Student: The target is a DUF4145 domain-containing protein from an Actinomycetes bacterium.

Target sequence: MTHFKIKQAIQMGFFLEAIALIDSVSTDRFESILSRATGKELVFRELAATIKEFKILKIQFIDDHSLVDEFEKWIHSRNRWIHEFARLAENENMNYRDRRKATQACAIAGHELLKRLIRADKKLGSAL

Starting minibinder: MSKAEKFKKAVERIKKEGGPPEELLYAVILKNRRKGKVTPELLKEYAEVLIKAGSPTAKEILEKVKSL

Predicted structure:
């Protein structure tokens, strides 16, 4: 269901909606992994916090060793474009079309990372 | 300039460029979520600006953001 919502948002040109959905689902997935790994019910309010904890605990995916670092890089890209869009009123010289292309690329890249996360989580669960 | 006035100006600019001004609501939500400052009052205020700007979907967008 949520996978179709992300794809639909990208197809309709609602790239920031897609990013918001990716952020929410990814946060939930990382929280689930952290809770299983620690035996604690962990609740984070934000994706960056969940990834920080994931790295502190040194949890390793079986086949996708770069995934966590790539998600961390994606978070920085996400933050940049959210910030730039929120400042549209303050920057009259901003190229809106360039910003839309950047958020489209960010949404597509984030969706691919989420798919990789789901696969990595499944493999991790199978190896336990 | 107040947050509402800044949001209204940005909505008008997006419409002038032919884009979907509803997209800006998600930018505001995501920015303020990191700060823990997304409130029903903030969402209602921004949705009213979108409705006045001719967005037929502002109420649907409010429902979508509940899942975030």
């Amino acid at each position: 269901m949520t996978h179709f919502k992300i794809k639909q948002a990208i197809q309709m040109g609602f790239f920031l909606e897609a990013i918001a959905l990716i952020d929410s689902v990814s946060t939930d997935r990382f929280e689930s992994i952290l809770s299983r790994a620690t035996g604690k019910e962990l609740v984070f309010r934000e994706l960056a916090a969940t990834i920080k904890e994931f790295k502190i605990l040194k949890i390793q995916f079986i086949d996708d060793h770069s995934l966590v670092d790539e998600f961390e890089k994606w978070i920085h890209s996400r933050n940049r474009w959210i910030h730039e869009f929120a400042r549209l009123a303050e920057n009259e010289n901003m190229n809106y079309r360039d910003r839309r292309k950047a958020t489209q690329a960010c949404a597509i890249a984030g969706h691919e990372l989420l798919k990789r996360l789901i696969r990595a989580d499944k493999k991790l669960g199978s190896a336990l | 300039m107040s947050k509402a006035e800044k949001f209204k100006k940005a909505v008008e600019r997006i419409k002038k460029e032919g884009g979907p001004p509803e997209e800006l609501l998600y930018a505001v939500i995501l920015k303020n979520r990191r700060k823990g400052k997304v409130t029903p009052e903030l969402l209602k205020e921004y949705a009213e600006v979108l409705i006045k700007a001719g967005s037929p979907t502002a109420k649907e967008i409010l429902e979508k953001v509940k899942s975030l």

All structures and outcomes here are computed predictions, unconfirmed by experiment.

What is the expected binding outcome of Ser67→Lys in the binder?

Tutor: Likely comparable to the start, which remains the incumbent, our best design so far. Neither version of this helix 4 position yields a reliable placement on the target, so there are no contacts to compare.

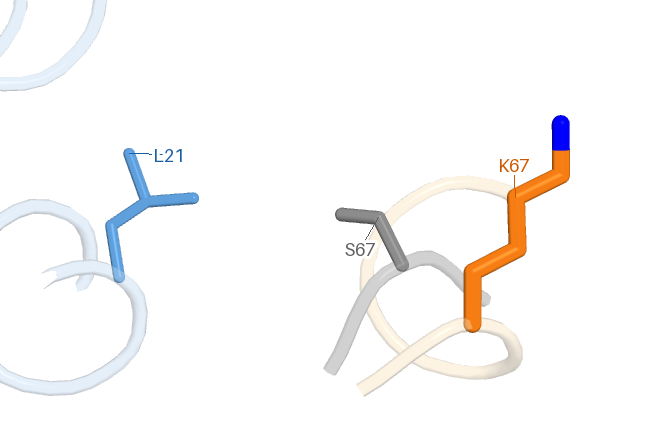
Ser67→Lys is shown with target Leu21, the old side chain in gray, the new in orange and the target in blue. In every panel, a dashed line is a polar contact in that particular model; the text counts only contacts that most of the models share.

Student: Would you keep or drop Leu30→Ile?

Tutor: Either way; predicted binding hardly shifts, so Leu30 stays. Moving this side chain's branch point in helix 2 leaves the binder's placement uncertain.

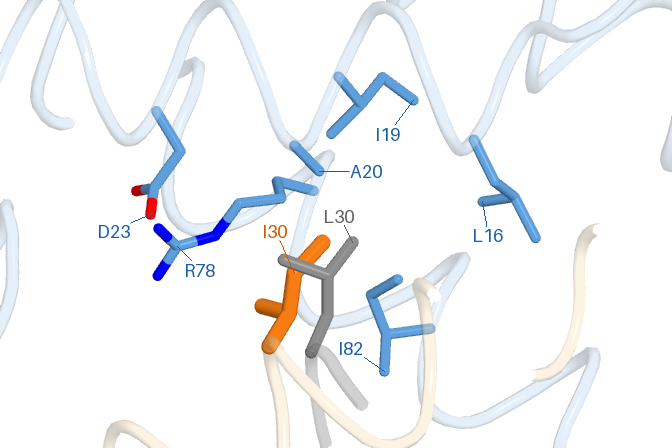
Leu30→Ile is shown with target Leu16, Ala20 and Ile82.

Student: Is Arg34→Ile better, worse or the same?

Tutor: Far better in the prediction, and it becomes the incumbent. The binder now adopts a credible position, with Ile34 in helix 2 against target Arg78. Removing a positive charge near that arginine may relieve repulsion in this version of the binder.

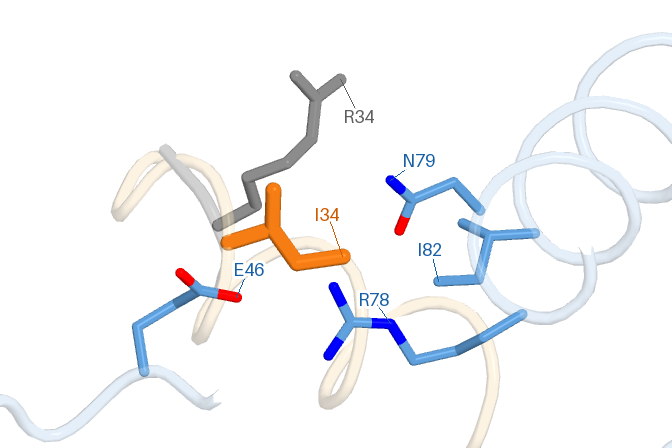
Arg34→Ile is shown with target Arg78, Asn79 and Ile82.

Student: With Tyr26→Ile, would binding suffer?

Tutor: No, modelled binding improves greatly, and Ile26 is carried forward. Both side chains lie against target Leu16 and Glu17, but the smaller isoleucine may let helix 2 settle differently. Binder Glu23 gains a hydrogen bond to the target's Glu17 backbone, and binder Glu17 a salt bridge to target Arg97, although some helix 1 contacts disappear.

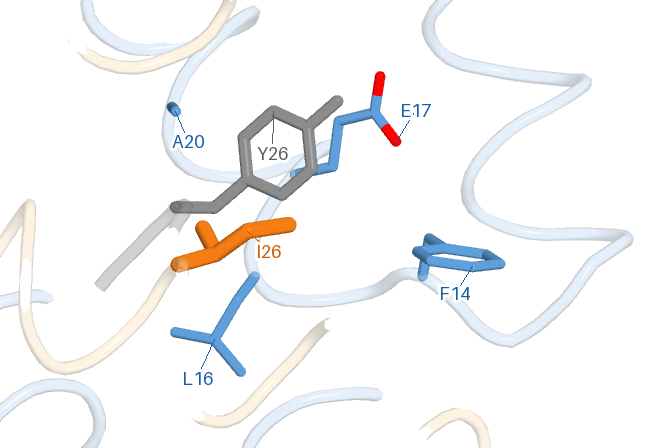
Tyr26→Ile is shown with target Leu16 and Glu17.

Student: True or false: Arg13→Tyr would favor binding.

Tutor: False; expected binding is about the same, so Arg13 stays. From helix 1, arginine hydrogen-bonds to the target backbone at Glu92 and Met94, whereas tyrosine does so at Met94 and Tyr96. Packing likewise moves from target Glu92 to Tyr96, apparently an even trade.

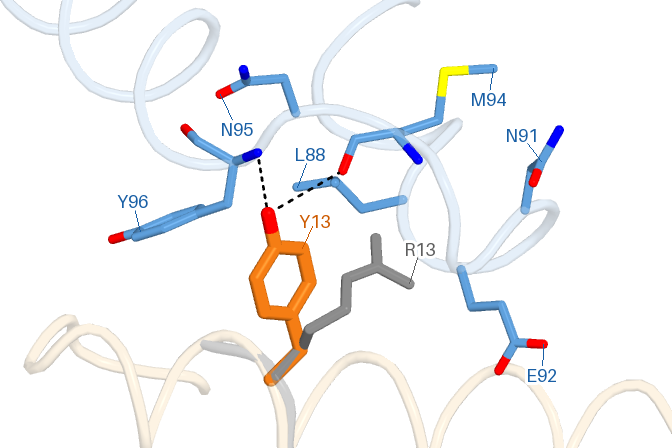
Arg13→Tyr is shown with target Glu92, Met94 and Tyr96.

Student: What outcome is expected for Ala27→Glu?

Tutor: Binding is likely much impaired, so Ala27 stays. Its methyl group nestles among target Leu16, Phe85 and Ala86. Glutamate is probably too large and too charged for that hydrophobic spot, and the binder can no longer be placed reliably.

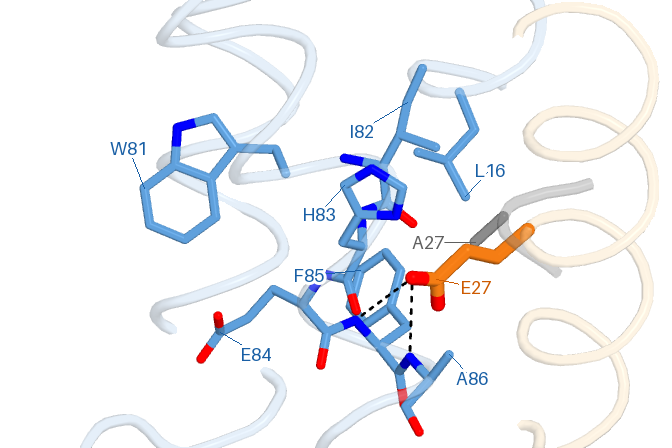
Ala27→Glu is shown with target Leu16, Phe85 and Ala86.

Student: Would you keep or drop Leu30→Phe?

Tutor: Drop it; predicted binding suffers. Leucine rests on target Ala20 and Ile82. Phenylalanine also reaches target Ile19 and Asp23, but binder Lys31 loses contact with target Ala86, suggesting that the ring nudges helix 2 out of place.

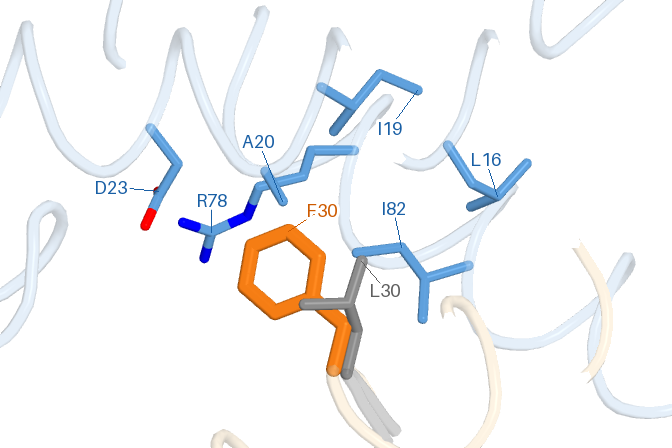
Leu30→Phe is shown with target Ile19, Ala20, Asp23 and Ile82.

Student: Is Ile14→Phe better, worse or the same as the incumbent?

Tutor: Worse, as modelled, so Ile14 stays. Isoleucine touches target Tyr96, and phenylalanine adds Phe85 and Leu88. However, binder Lys31 loses its salt bridge to target Glu90, and binder Glu17 its packing against target Arg97. Accommodating the ring may cost more than it earns.

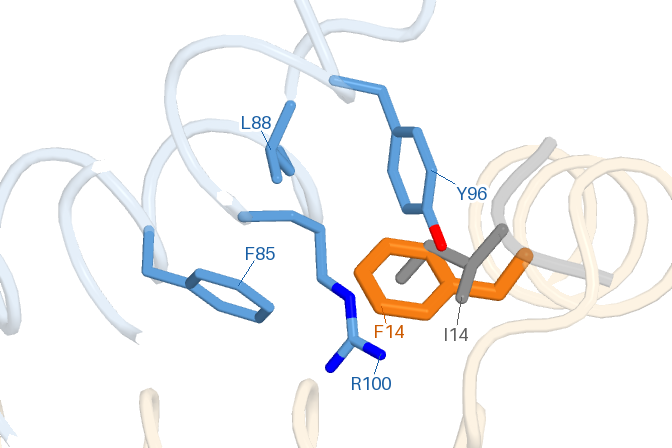
Ile14→Phe is shown with target Phe85, Leu88 and Tyr96.

Student: Would binding suffer with Glu22→Tyr?

Tutor: Yes, predicted binding suffers badly, so Glu22 stays. Glutamate only grazes target Phe14, while tyrosine packs against it. The ring seems to displace the binder's neighboring Glu23, which loses target Phe14 and its hydrogen bond to the Phe15 backbone, engaging target Tyr96 and Arg100 instead.

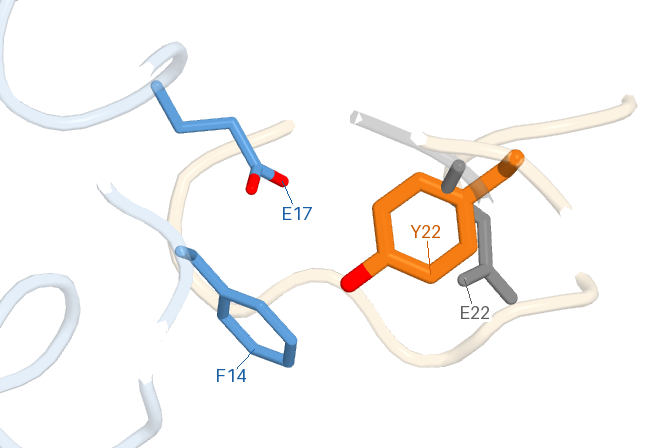
Glu22→Tyr is shown with target Phe14 and Glu17.

Student: True or false: Lys31→Glu would favor binding.

Tutor: True, according to the prediction, and this variant becomes the incumbent. Both residues touch target Ala86, but a salt bridge to target Glu90 gives way to a hydrogen bond with His83. Histidine can donate to a carboxylate, and may be the better-placed partner for helix 2.

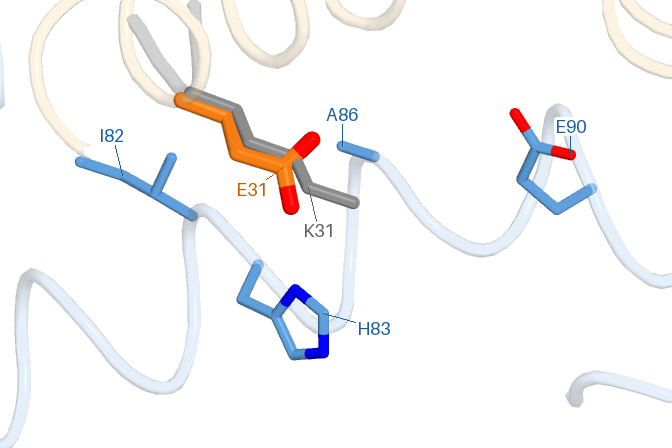
Lys31→Glu is shown with target His83, Ala86 and Glu90.

Student: What is the expected outcome of Glu23→Asp?

Tutor: Binding is likely impaired, so Glu23 stays. Aspartate preserves the hydrogen bonds to the target backbone at Phe15, Leu16 and Glu17, but no longer packs against Phe15. The same charge on a shorter side chain probably reaches this site less comfortably.

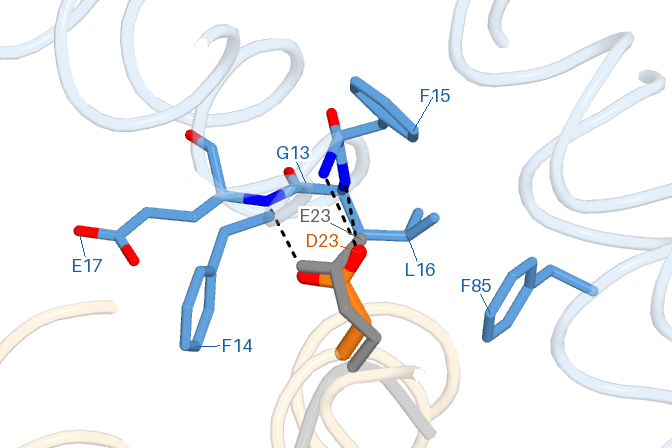
Glu23→Asp is shown with target Phe15, Leu16 and Glu17.

Student: Would you keep or drop Leu24→Arg?

Tutor: Drop it; computed binding suffers severely. Leucine lies against target Phe85 and Ala89, whereas arginine leaves no dependable arrangement of the complex. Burying a charge on that nonpolar patch is presumably costly.

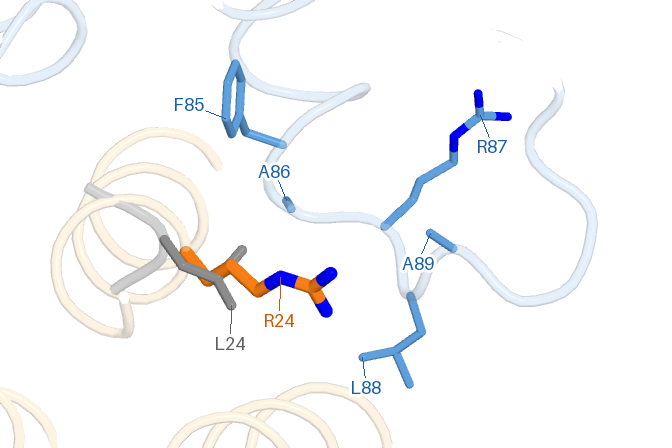
Leu24→Arg is shown with target Phe85 and Ala89.

Student: Is Val65→Ala better, worse or the same?

Tutor: About the same in the prediction, so Val65 stays. Neither side chain consistently reaches the target from helix 4, and the contacts gained and lost elsewhere seem to balance.

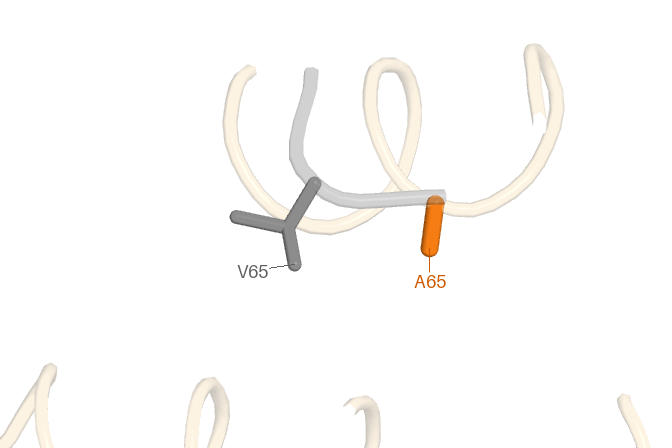
Val65→Ala is shown with the old binder overlaid on the new pose and no target residue near enough to draw.

Student: With Ala27→Tyr, would binding suffer?

Tutor: Yes, it is predicted to suffer greatly, so Ala27 stays. Alanine's fit against target Leu16, Phe85 and Ala86 gives way to an uncertain placement. Since neutral tyrosine fails as glutamate does, size is probably the shared problem.

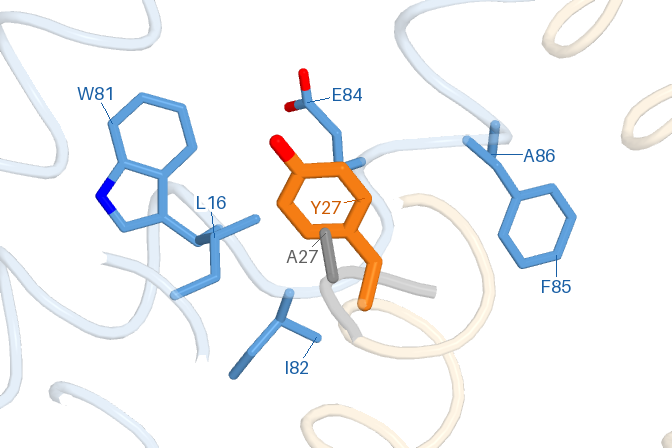
Ala27→Tyr is shown with target Leu16, Phe85 and Ala86.

Student: True or false: Ile34→Arg would favor binding.

Tutor: False; modelled binding is essentially unaffected, and Ile34 stays. Either residue now rests on target Asn79 rather than Arg78. Isoleucine's earlier advantage therefore seems to depend on context: with Ile26 and Glu31 present, the binder may be seated well enough to tolerate arginine.

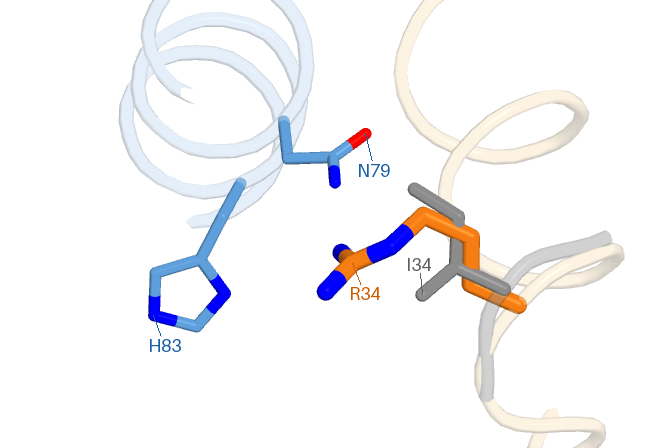
Ile34→Arg is shown with target Asn79 and His83.

Student: What outcome is expected for Thr39→Glu?

Tutor: Binding is likely improved, making this the incumbent. Neither residue makes lasting contact with the target from this loop. Elsewhere, binder Glu17, Leu24 and Ile34 gain packing against target Arg97, Leu88 and Ile82, respectively, while binder Lys35 loses a hydrogen bond to target His83. The contacts leave unclear how the substitution causes this.

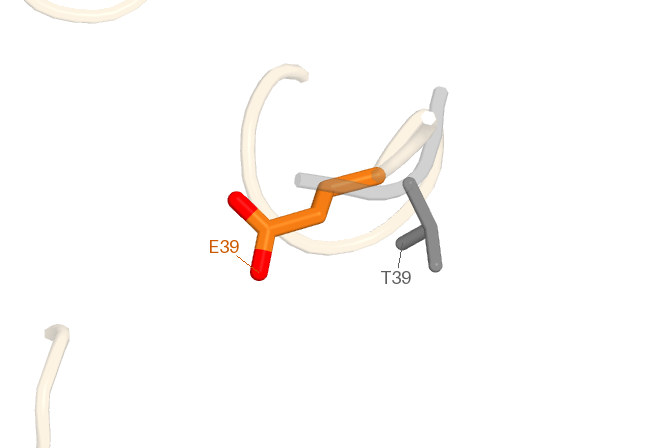
Thr39→Glu is shown with no target residue near enough to draw.

Student: Would you keep or drop Leu24→Val?

Tutor: Drop it; predicted binding falls sharply. Leucine spans target Phe85, Leu88 and Ala89, while valine merely brushes Phe85. Binder Glu23 also loses its hold on target Phe14 and Phe15. Position 24 apparently needs reach as well as hydrophobicity.

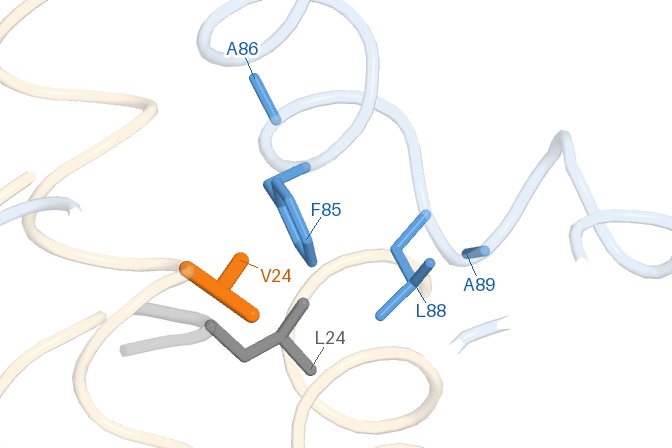
Leu24→Val is shown with target Phe85, Leu88 and Ala89.

Student: Is Lys35→Glu better, worse or the same?

Tutor: Far worse, as computed, so Lys35 stays. Both residues only skim target His83, so the direct contacts don't explain it. Added negative charge near binder Glu31 and Glu39 might unsettle the fit, as binder Glu17 and Glu23 lose packing against target Arg97 and Phe15, respectively.

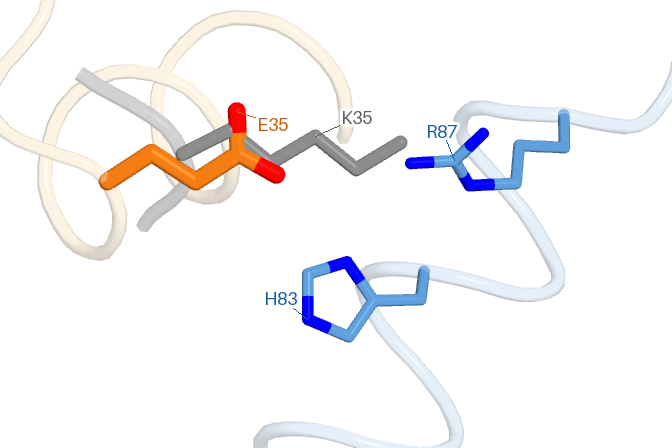
Lys35→Glu is shown with target His83 and Arg87.

Student: Which design is best overall?

Tutor: The one with Tyr26→Ile + Lys31→Glu + Arg34→Ile + Thr39→Glu. It is predicted to bind far better than the start, with a confidently modelled interface.

Final sequence: MSKAEKFKKAVERIKKEGGPPEELLIAVILENRIKGKVEPELLKEYAEVLIKAGSPTAKEILEKVKSL

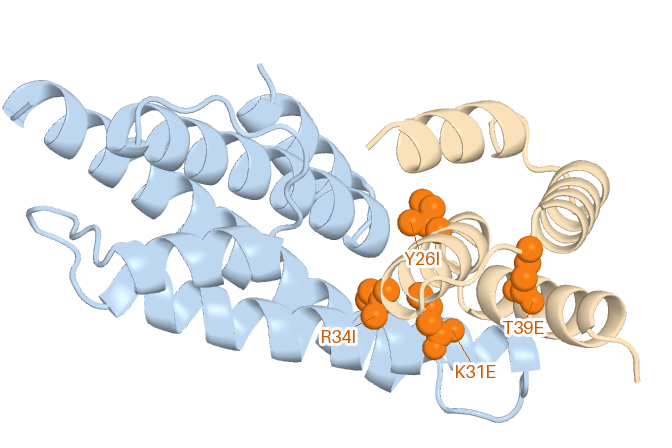
The final complex shows the target in pale blue and the binder in pale orange, with side chains that differ from the start as orange spheres.

Student: What does this target want from a binder?

Tutor: The predictions favor an interface built around binder helix 2. It needs glutamate's reach at 23 to hydrogen-bond to the target backbone from Phe15 to Glu17, a leucine-sized hydrophobe at 24, and a tiny side chain at 27. Aliphatic Ile26 and Leu30 cover target Leu16, Ala20 and Ile82, while a hydrogen-bond acceptor at binder position 31 meets target His83. Position 34 accepts isoleucine or arginine once those are in place.

In support, binder Arg13 bonds to the target's loop backbone, Ile14 meets target Tyr96, and binder Glu17 pairs with target Arg97. The predictions also favor binder Lys35 and Glu39, for less obvious reasons.

They disfavor enlarging binder Ala27, shortening Glu23 or Leu24, putting a charge at 24, and placing the aromatic rings tried at 14, 22, 26 and 30. Extra contact from a bigger side chain seems a poor bargain when it disturbs the rest of the interface.